Designing a minibinder for SaeR

The target is SaeR, a DNA-binding response regulator from Bacillota. The sequence used, which may cover just one domain, is: MDKNKRETLVNGKRIDLTIKEFDLLWLLASENKRVFSKSELLERVWGYEYDGDANTINVHIFHLREKLQVSDDVPVFIKTVWGLGYKFEMEVTE

The starting binder has 63 residues: PSPAERARINAEIEENRAQVRALRAQFRAVGKQKEPDFFRADELQAQITSHNERIQVLLRQLQ

The predicted pose of the binder on its target:
């Protein structure tokens, strides 16, 4: 991913992400299969002094999932781990 | 696998793909609600994941 241009490609298709959406995806993808709690994502992406609505992460995850779905054959990359948080998971296939 | 077995496997793959398309439409619809049900959105993504995993198993059976 190129942070200077904030460009993300899925199956060769460019996806326009906001600054926070890009940073959120980048953090999740940096540690494949690692579960991040909602609190951890808020701290890492919005900072320790974030005091806004906890729903902020729900909205950003939703929009990120929506934007990553560029076609019906693109797999789900951001997976919910019930009671814990979210993880990025990309399976290698042939 | 025999031609009959391949046809049955392919039909199940297509059934799963159709369910994924329907679930994705429901996911997009959550975002159009005035107060989106994000728990439902997470459920829909989990169901999509399950169908995609089933598709991968079926594809391996065609090997």
């Amino acid at each position: 991913m190129d942070k200077n241009k904030r460009e993300t490609l899925v199956n060769g298709k460019r996806i326009d992400l906001t600054i926070k959406e890009f940073d959120l995806l980048w953090l999740l993808a940096s540690e494949n299969k690692r579960v991040f709690s909602k609190s951890e994502l808020l701290e890492r992406v919005w900072g320790y002094e974030y005091d806004g609505d906890a729903n902020t992460i729900n909205v950003h995850i939703f929009h990120l999932r929506e934007k990553l779905q560029v076609s019906d054959d693109v797999p789900v990359f951001i997976k919910t781990v019930w009671g814990l948080g979210y993880k990025f998971e990309m399976e290698v296939t042939e | 696998p025999s031609p009959a077995e391949r046809a049955r496997i392919n039909a199940e793959i297509e059934e799963n793909r159709a369910q994924v398309r329907a679930l994705r439409a429901q996911f997009r619809a959550v975002g159009k609600q005035k107060e989106p049900d994000f728990f439902r959105a997470d459920e829909l993504q989990a169901q999509i994941t399950s169908h995609n995993e089933r598709i991968q198993v079926l594809l391996r059976q065609l090997q």

The site on SaeR spans a helix carrying F62, R65 and E66, a loop that includes Q69 through V76, and strands and a loop presenting K79, T80, W82 and Y86. Two binder helices lie against it. All structures and binding effects described here are computed predictions, not measurements.

Each design is compared with the parent sequence, meaning the best one so far. Numbered positions always belong to the binder.

What happens with R to K at position 21, R to M at position 24 and F to T at position 38? The binder's R21 grazes target D72, its R24 hydrogen-bonds to target Q69 and the loop backbone, and its F38 rests on target N55, N58, V59 and F62.

Predicted affinity falls sharply, and no reliable binding pose emerges. Methionine cannot donate arginine's hydrogen bonds and threonine covers less surface than phenylalanine, so two anchors may be weakened together.

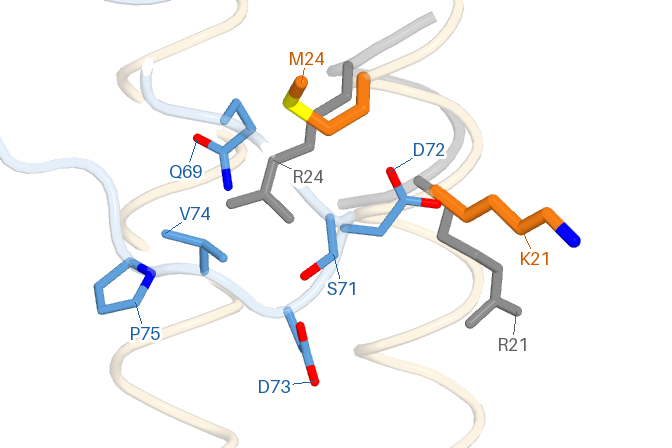
R to M at position 24 and R to K at position 21 are shown with target Q69 and D72, old side chains in gray, new in orange and target residues in blue. The close-ups each come from a single predicted structure, whose polar contacts are dashed; some don't hold up in repeat predictions, and the text doesn't count them.

How does the binder fare with F to L at position 27, F to E at position 38 and E to L at position 43? Position 27 lies against target F62, R65 and E66, position 38 also meets F62, and position 43 touches target W82.

This design is predicted to be very harmful, and its placement is uncertain. Plausibly, target F62 misses its two aromatic partners, especially with a charge replacing one.

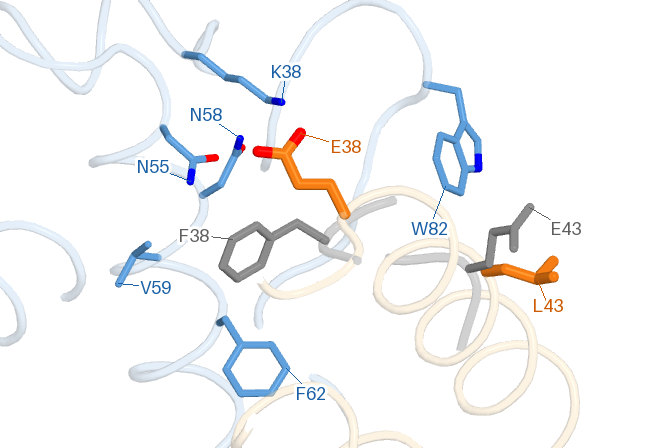
F to E at position 38 and E to L at position 43, overlaid on the parent's pose, with target F62 and W82.

What about F to W at position 27, D to M at position 42 and E to W at position 43? Positions 27 and 43 touch target F62 and W82 respectively, while the aspartate forms a salt bridge with target R65 and a hydrogen bond with target Y86.

The predicted effect is strongly negative, with no dependable structure to inspect. Methionine cannot keep the salt bridge, and the tryptophans may crowd the interface.

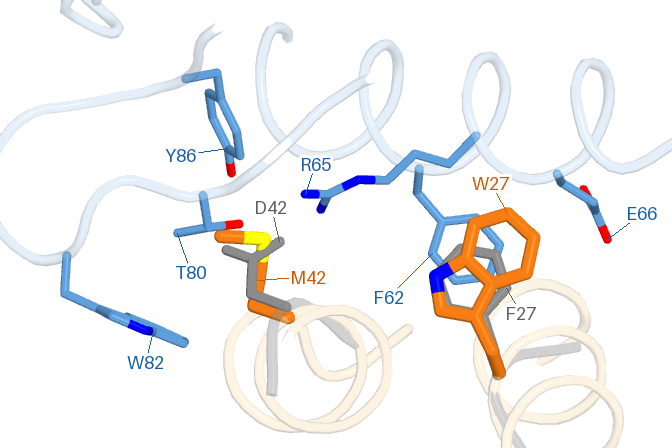
D to M at position 42 and F to W at position 27, overlaid on the parent's pose, with target F62, R65 and Y86.

What follows from G to I at position 31, F to Y at position 38 and Q to M at position 45? The glycine just reaches target F62, the phenylalanine covers the target helix, and the glutamine leans on target R65.

These substitutions are predicted to impair binding severely. The new contacts are unclear, though added bulk near target F62 or a buried tyrosine hydroxyl could be responsible.

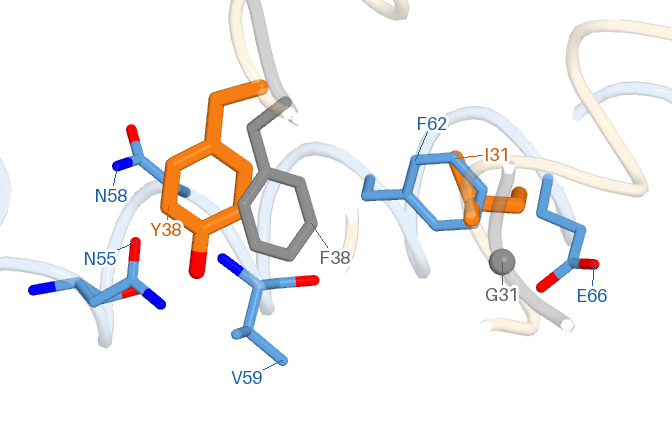
F to Y at position 38 and G to I at position 31, overlaid on the parent's pose, with target V59 and F62.

How do R to Q at position 21, R to K at position 24 and Q to R at position 45 compare with the parent sequence? Both original arginines face the target loop around D72, and the glutamine contacts target R65.

Predicted affinity drops steeply, leaving no convincing pose. One possible cause is repulsion between the new arginine and target R65.

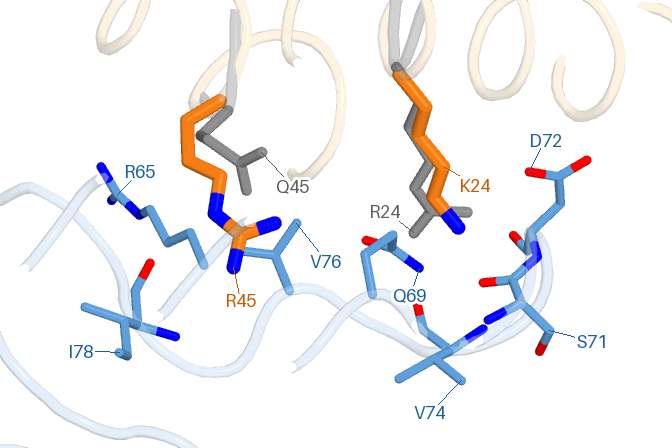
R to K at position 24 and Q to R at position 45, overlaid on the parent's pose, with target R65, Q69 and D72.

What is the effect of R to K at position 24, F to L at position 27 and F to A at position 38? The arginine holds the target loop, and both rings touch target F62.

The design is predicted to diminish binding greatly and cannot be placed reliably. Smaller side chains probably leave the target helix poorly covered.

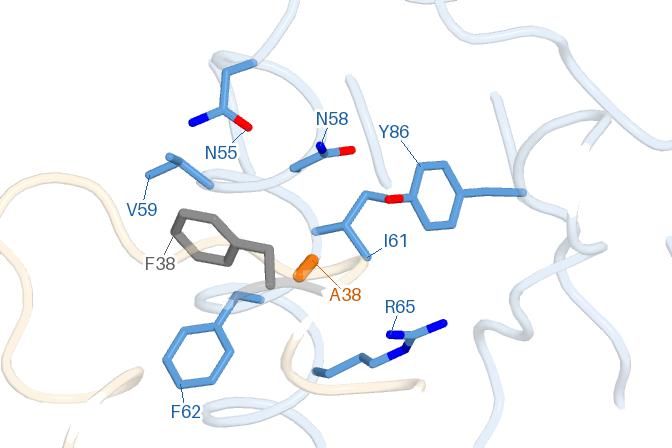
F to A at position 38, with target N55, N58, V59 and F62.

What comes of F to H at position 38, D to N at position 42 and Q to H at position 56? The phenylalanine meets target V59 and F62, the aspartate pairs with target R65, and the glutamine has no consistent partner.

The combination is predicted to be very harmful, with no trustworthy pose. Histidine keeps a ring and asparagine keeps aspartate's shape, suggesting that hydrophobicity, charge or both matter beyond shape.

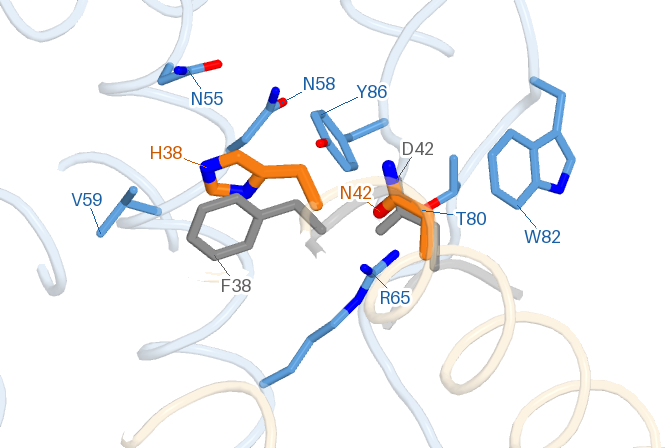
D to N at position 42 and F to H at position 38, with target V59, R65 and Y86.

What about Q to E at position 45, I to S at position 48 and Q to D at position 56? Position 45 touches target R65, position 48 sits on target V76, and position 56 makes no lasting contact.

The predicted effect is heavily negative, and the pose is unresolved. Serine may forfeit the nonpolar contact, while added acids may suit the acidic target loop poorly. The starting binder remains the parent sequence.

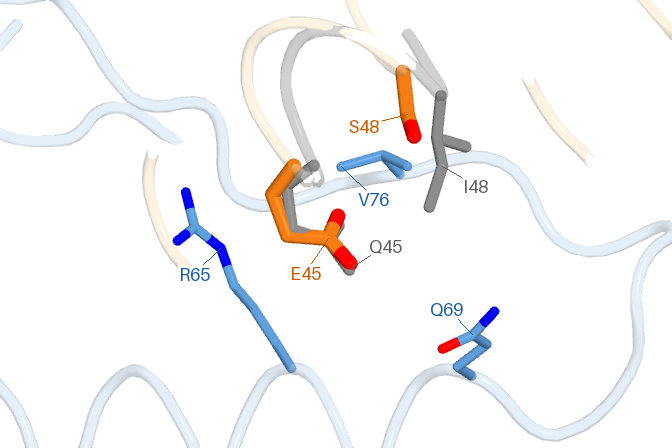
Q to E at position 45 and I to S at position 48, with target R65 and V76.

What happens with R to K at position 24, N to Q at position 52 and L to K at position 59? The arginine bonds to target Q69 and the backbone of D72 and V74, the asparagine brushes target P75 and V76, and the leucine has no regular target contact.

Predicted affinity rises, and this design becomes the parent sequence. Binder K24 keeps those hydrogen bonds and adds one to the backbone of target S71. Binder Q52 bonds to the backbone of target V74 and V76, probably thanks to its extra length, while position 59 stays unengaged. No single substitution can take the credit.

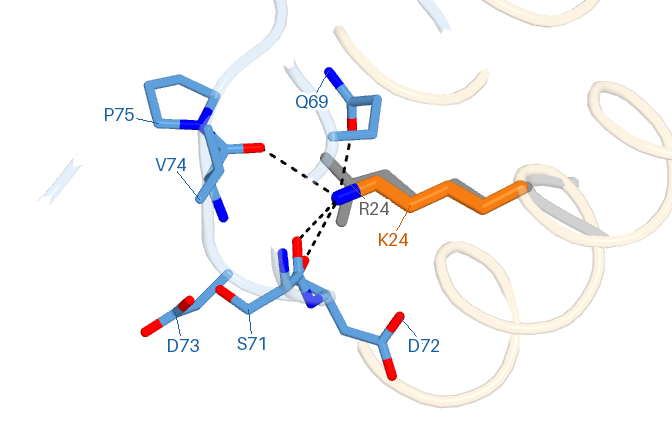
R to K at position 24, with target Q69, S71, D72 and V74.

How does the binder respond to F to H at position 27, R to Y at position 28 and D to E at position 42? The phenylalanine contacts target F62, R65 and E66, the arginine skims target F62 and E66, and the aspartate bonds to target R65, T80 and Y86.

The design is predicted to be harmless but no real improvement, so it is not kept. Binder H27 hydrogen-bonds to target E66, and binder E42 preserves the salt bridge. Binder R17 and R21 gain salt bridges to target D73 and D72, but binder K24 loses backbone hydrogen bonds, so gains and losses may cancel.

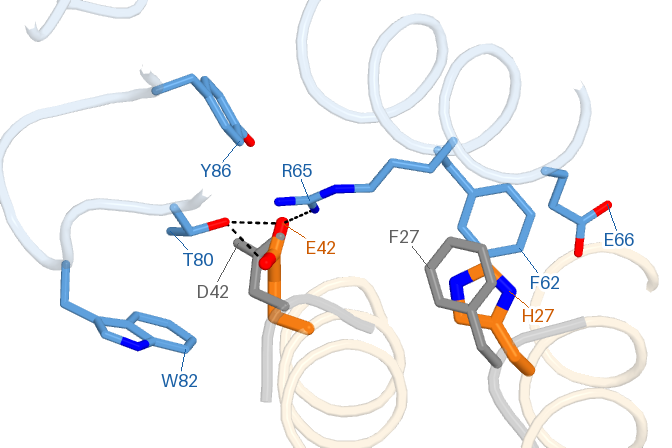
D to E at position 42 and F to H at position 27, with target F62, R65, E66 and T80.

What does F to Y at position 27 do alone? The existing ring lies against target F62, R65 and E66.

It is predicted to impair binding and is set aside. Tyrosine keeps those contacts and hydrogen-bonds to the backbone of target F62, while binder T49 and E53 engage target K79. These gains do not explain the decline.

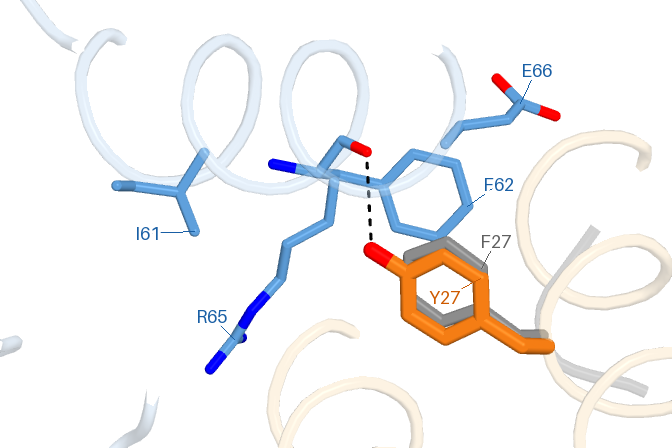
F to Y at position 27, with target F62, R65 and E66.

What results from F to I at position 27, A to Q at position 41 and D to W at position 42? The phenylalanine and alanine both touch target F62, and the aspartate pairs with target R65.

Predicted affinity falls a long way, and no clear pose is found. Losing the acid while forcing larger side chains into close quarters is a likely cause.

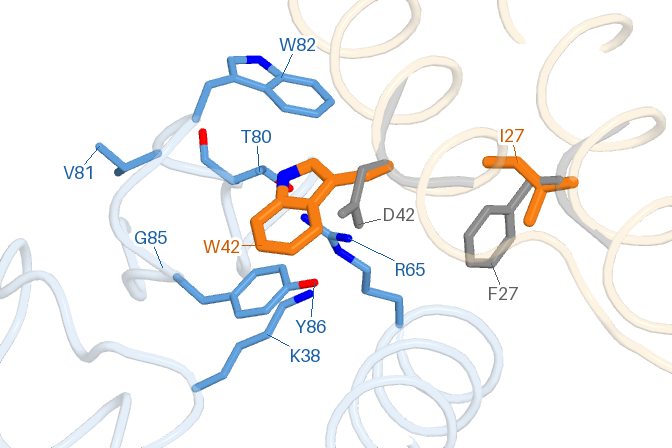
D to W at position 42 and F to I at position 27, overlaid on the parent's pose, with target R65, W82 and Y86.

What about V to I at position 20, K to E at position 24 and Q to L at position 45? The valine lightly contacts target D72, the lysine bonds to the target loop, and the glutamine rests on target R65.

These are predicted to diminish binding substantially, leaving the complex ill defined. Glutamate cannot donate hydrogen bonds to backbone carbonyls and is probably repelled by target D72, though the other substitutions may contribute.

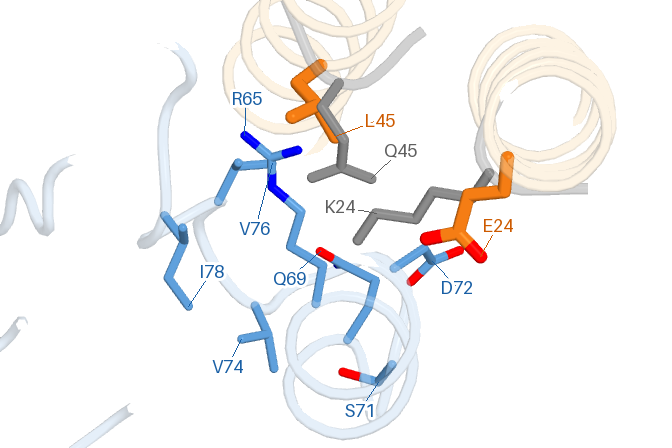
K to E at position 24 and Q to L at position 45, with target R65, Q69 and D72.

What is the effect of P to S at position 1? This proline, in a loop at the binder's tip, has no stable contact with the target.

The substitution is predicted to be helpful and joins the parent sequence. Serine does not engage the target either. Binder T49 now touches target K79, but the contacts offer no clear explanation.

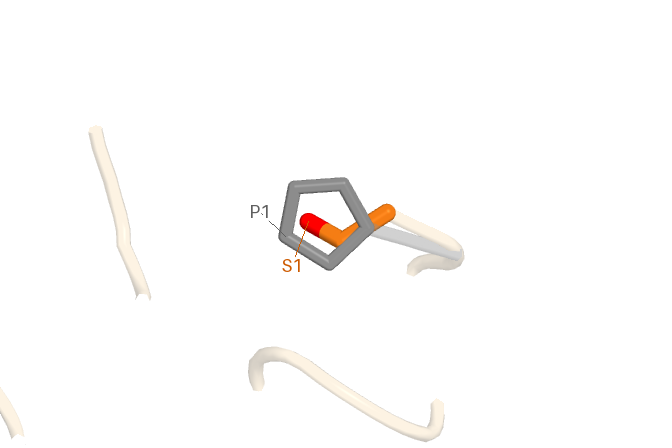
P to S at position 1, with no target residue near enough to draw.

How do A to K at position 25, F to Y at position 27 and D to E at position 42 fare together? The alanine has no regular partner, the phenylalanine meets target F62, R65 and E66, and the aspartate bonds to target R65, T80 and Y86.

They are predicted to boost binding, and all are carried forward. Binder Y27 bonds to the backbone of target F62, binder E42 keeps the aspartate's polar partners, and binder K25 stays free. Binder R17 and R21 again form salt bridges with target D73 and D72, as binder K24 gives up some backbone bonds. Both designs with glutamate here show this pattern, suggesting that the longer acid shifts how the binder sits. Tyrosine alone is unfavorable, so it may depend on its companions or simply be outweighed by them.

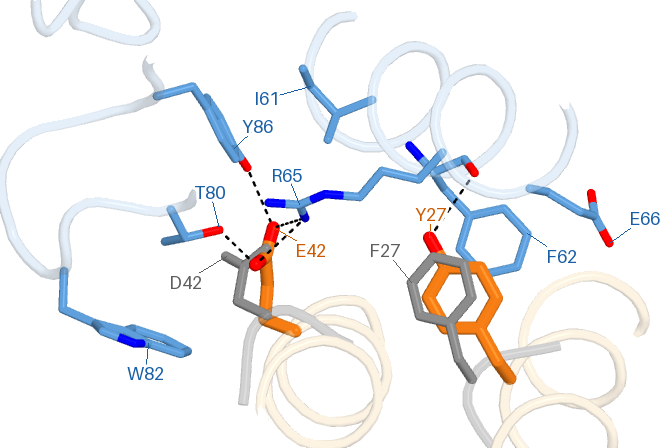
D to E at position 42 and F to Y at position 27, with target F62, R65, T80 and Y86.

What does E to D at position 42 do in this setting? The glutamate bonds to target R65, T80 and Y86 and lies against target W82.

The predicted effect is strongly negative, so glutamate stays. Aspartate keeps the local bonds, yet binder V20 loses its contact with target D72, binder R21 its salt bridge there, and binder Q52 its hydrogen bond to target Q69. Some other contacts return, but the acid's length appears to matter for engaging the loop.

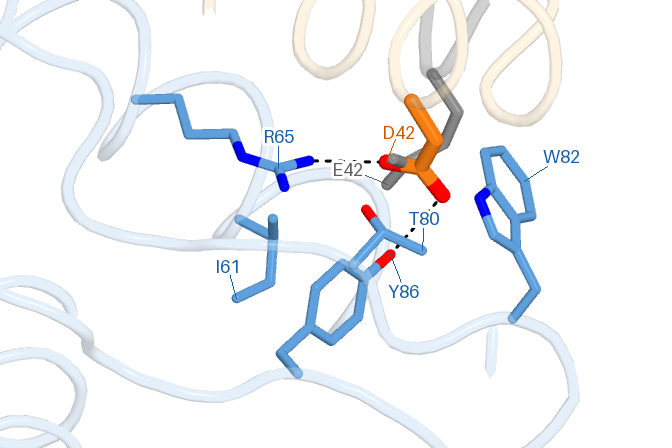
E to D at position 42, with target R65, T80, W82 and Y86.

What happens with K to R at position 24? The lysine touches target Q69, bonds to the backbone of target S71 and forms a salt bridge with target D72.

Predicted affinity falls sharply, and lysine is retained. Arginine adds backbone hydrogen bonds but lacks the salt bridge, and binder Q52 loses contacts with target S71, D72 and D73. The bulkier group may compete with that glutamine for the loop.

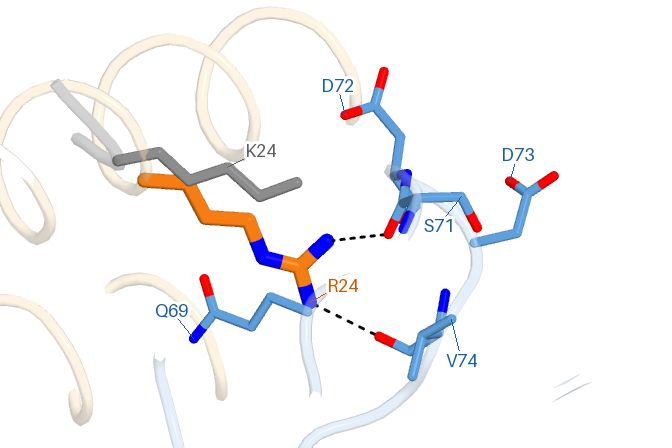
K to R at position 24, with target Q69, S71, D72 and V74.

The best design overall is: SSPAERARINAEIEENRAQVRALKKQYRAVGKQKEPDFFRAEELQAQITSHQERIQVLKRQLQ

It differs from the start by carrying S1, K24, K25, Y27, E42, Q52 and K59. It is predicted to bind far better, with a confidently modelled interface.

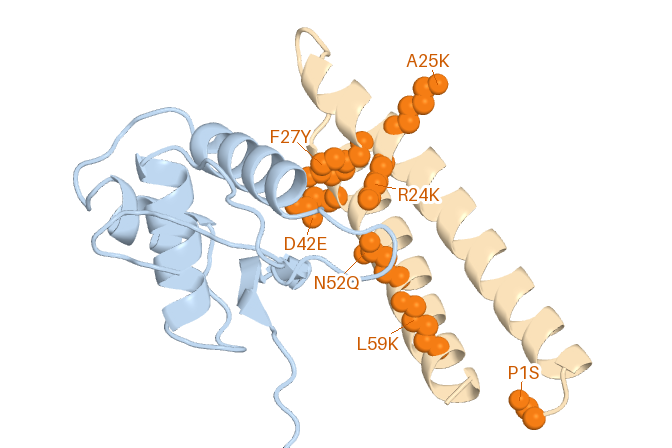
The final complex, with the target pale blue, the binder pale orange and side chains that differ from the start as orange spheres.

The predictions favor a binder that surrounds target F62 with aromatic rings at positions 27 and 38 and small nonpolar side chains at positions 30 and 41, while binder F39 covers target W82. Position 42 calls for an acid facing target R65, T80 and Y86, preferably glutamate in the final setting. The acidic target loop suits positive charges and hydrogen-bond donors: lysine at position 24 and glutamine at position 52, supported by binder R17, R21, Q56 and K59.

The predictions disfavor removing the charge at position 42, placing an acid at position 24, or putting arginine there alongside binder Q52. Every design replacing binder F38 or Q45 also fares badly. Apart from the arginine, these warnings rest on combined substitutions, so individual blame is uncertain. Above all, the predictions favor side chains whose size lets the binder meet the target's helix and acidic loop at once.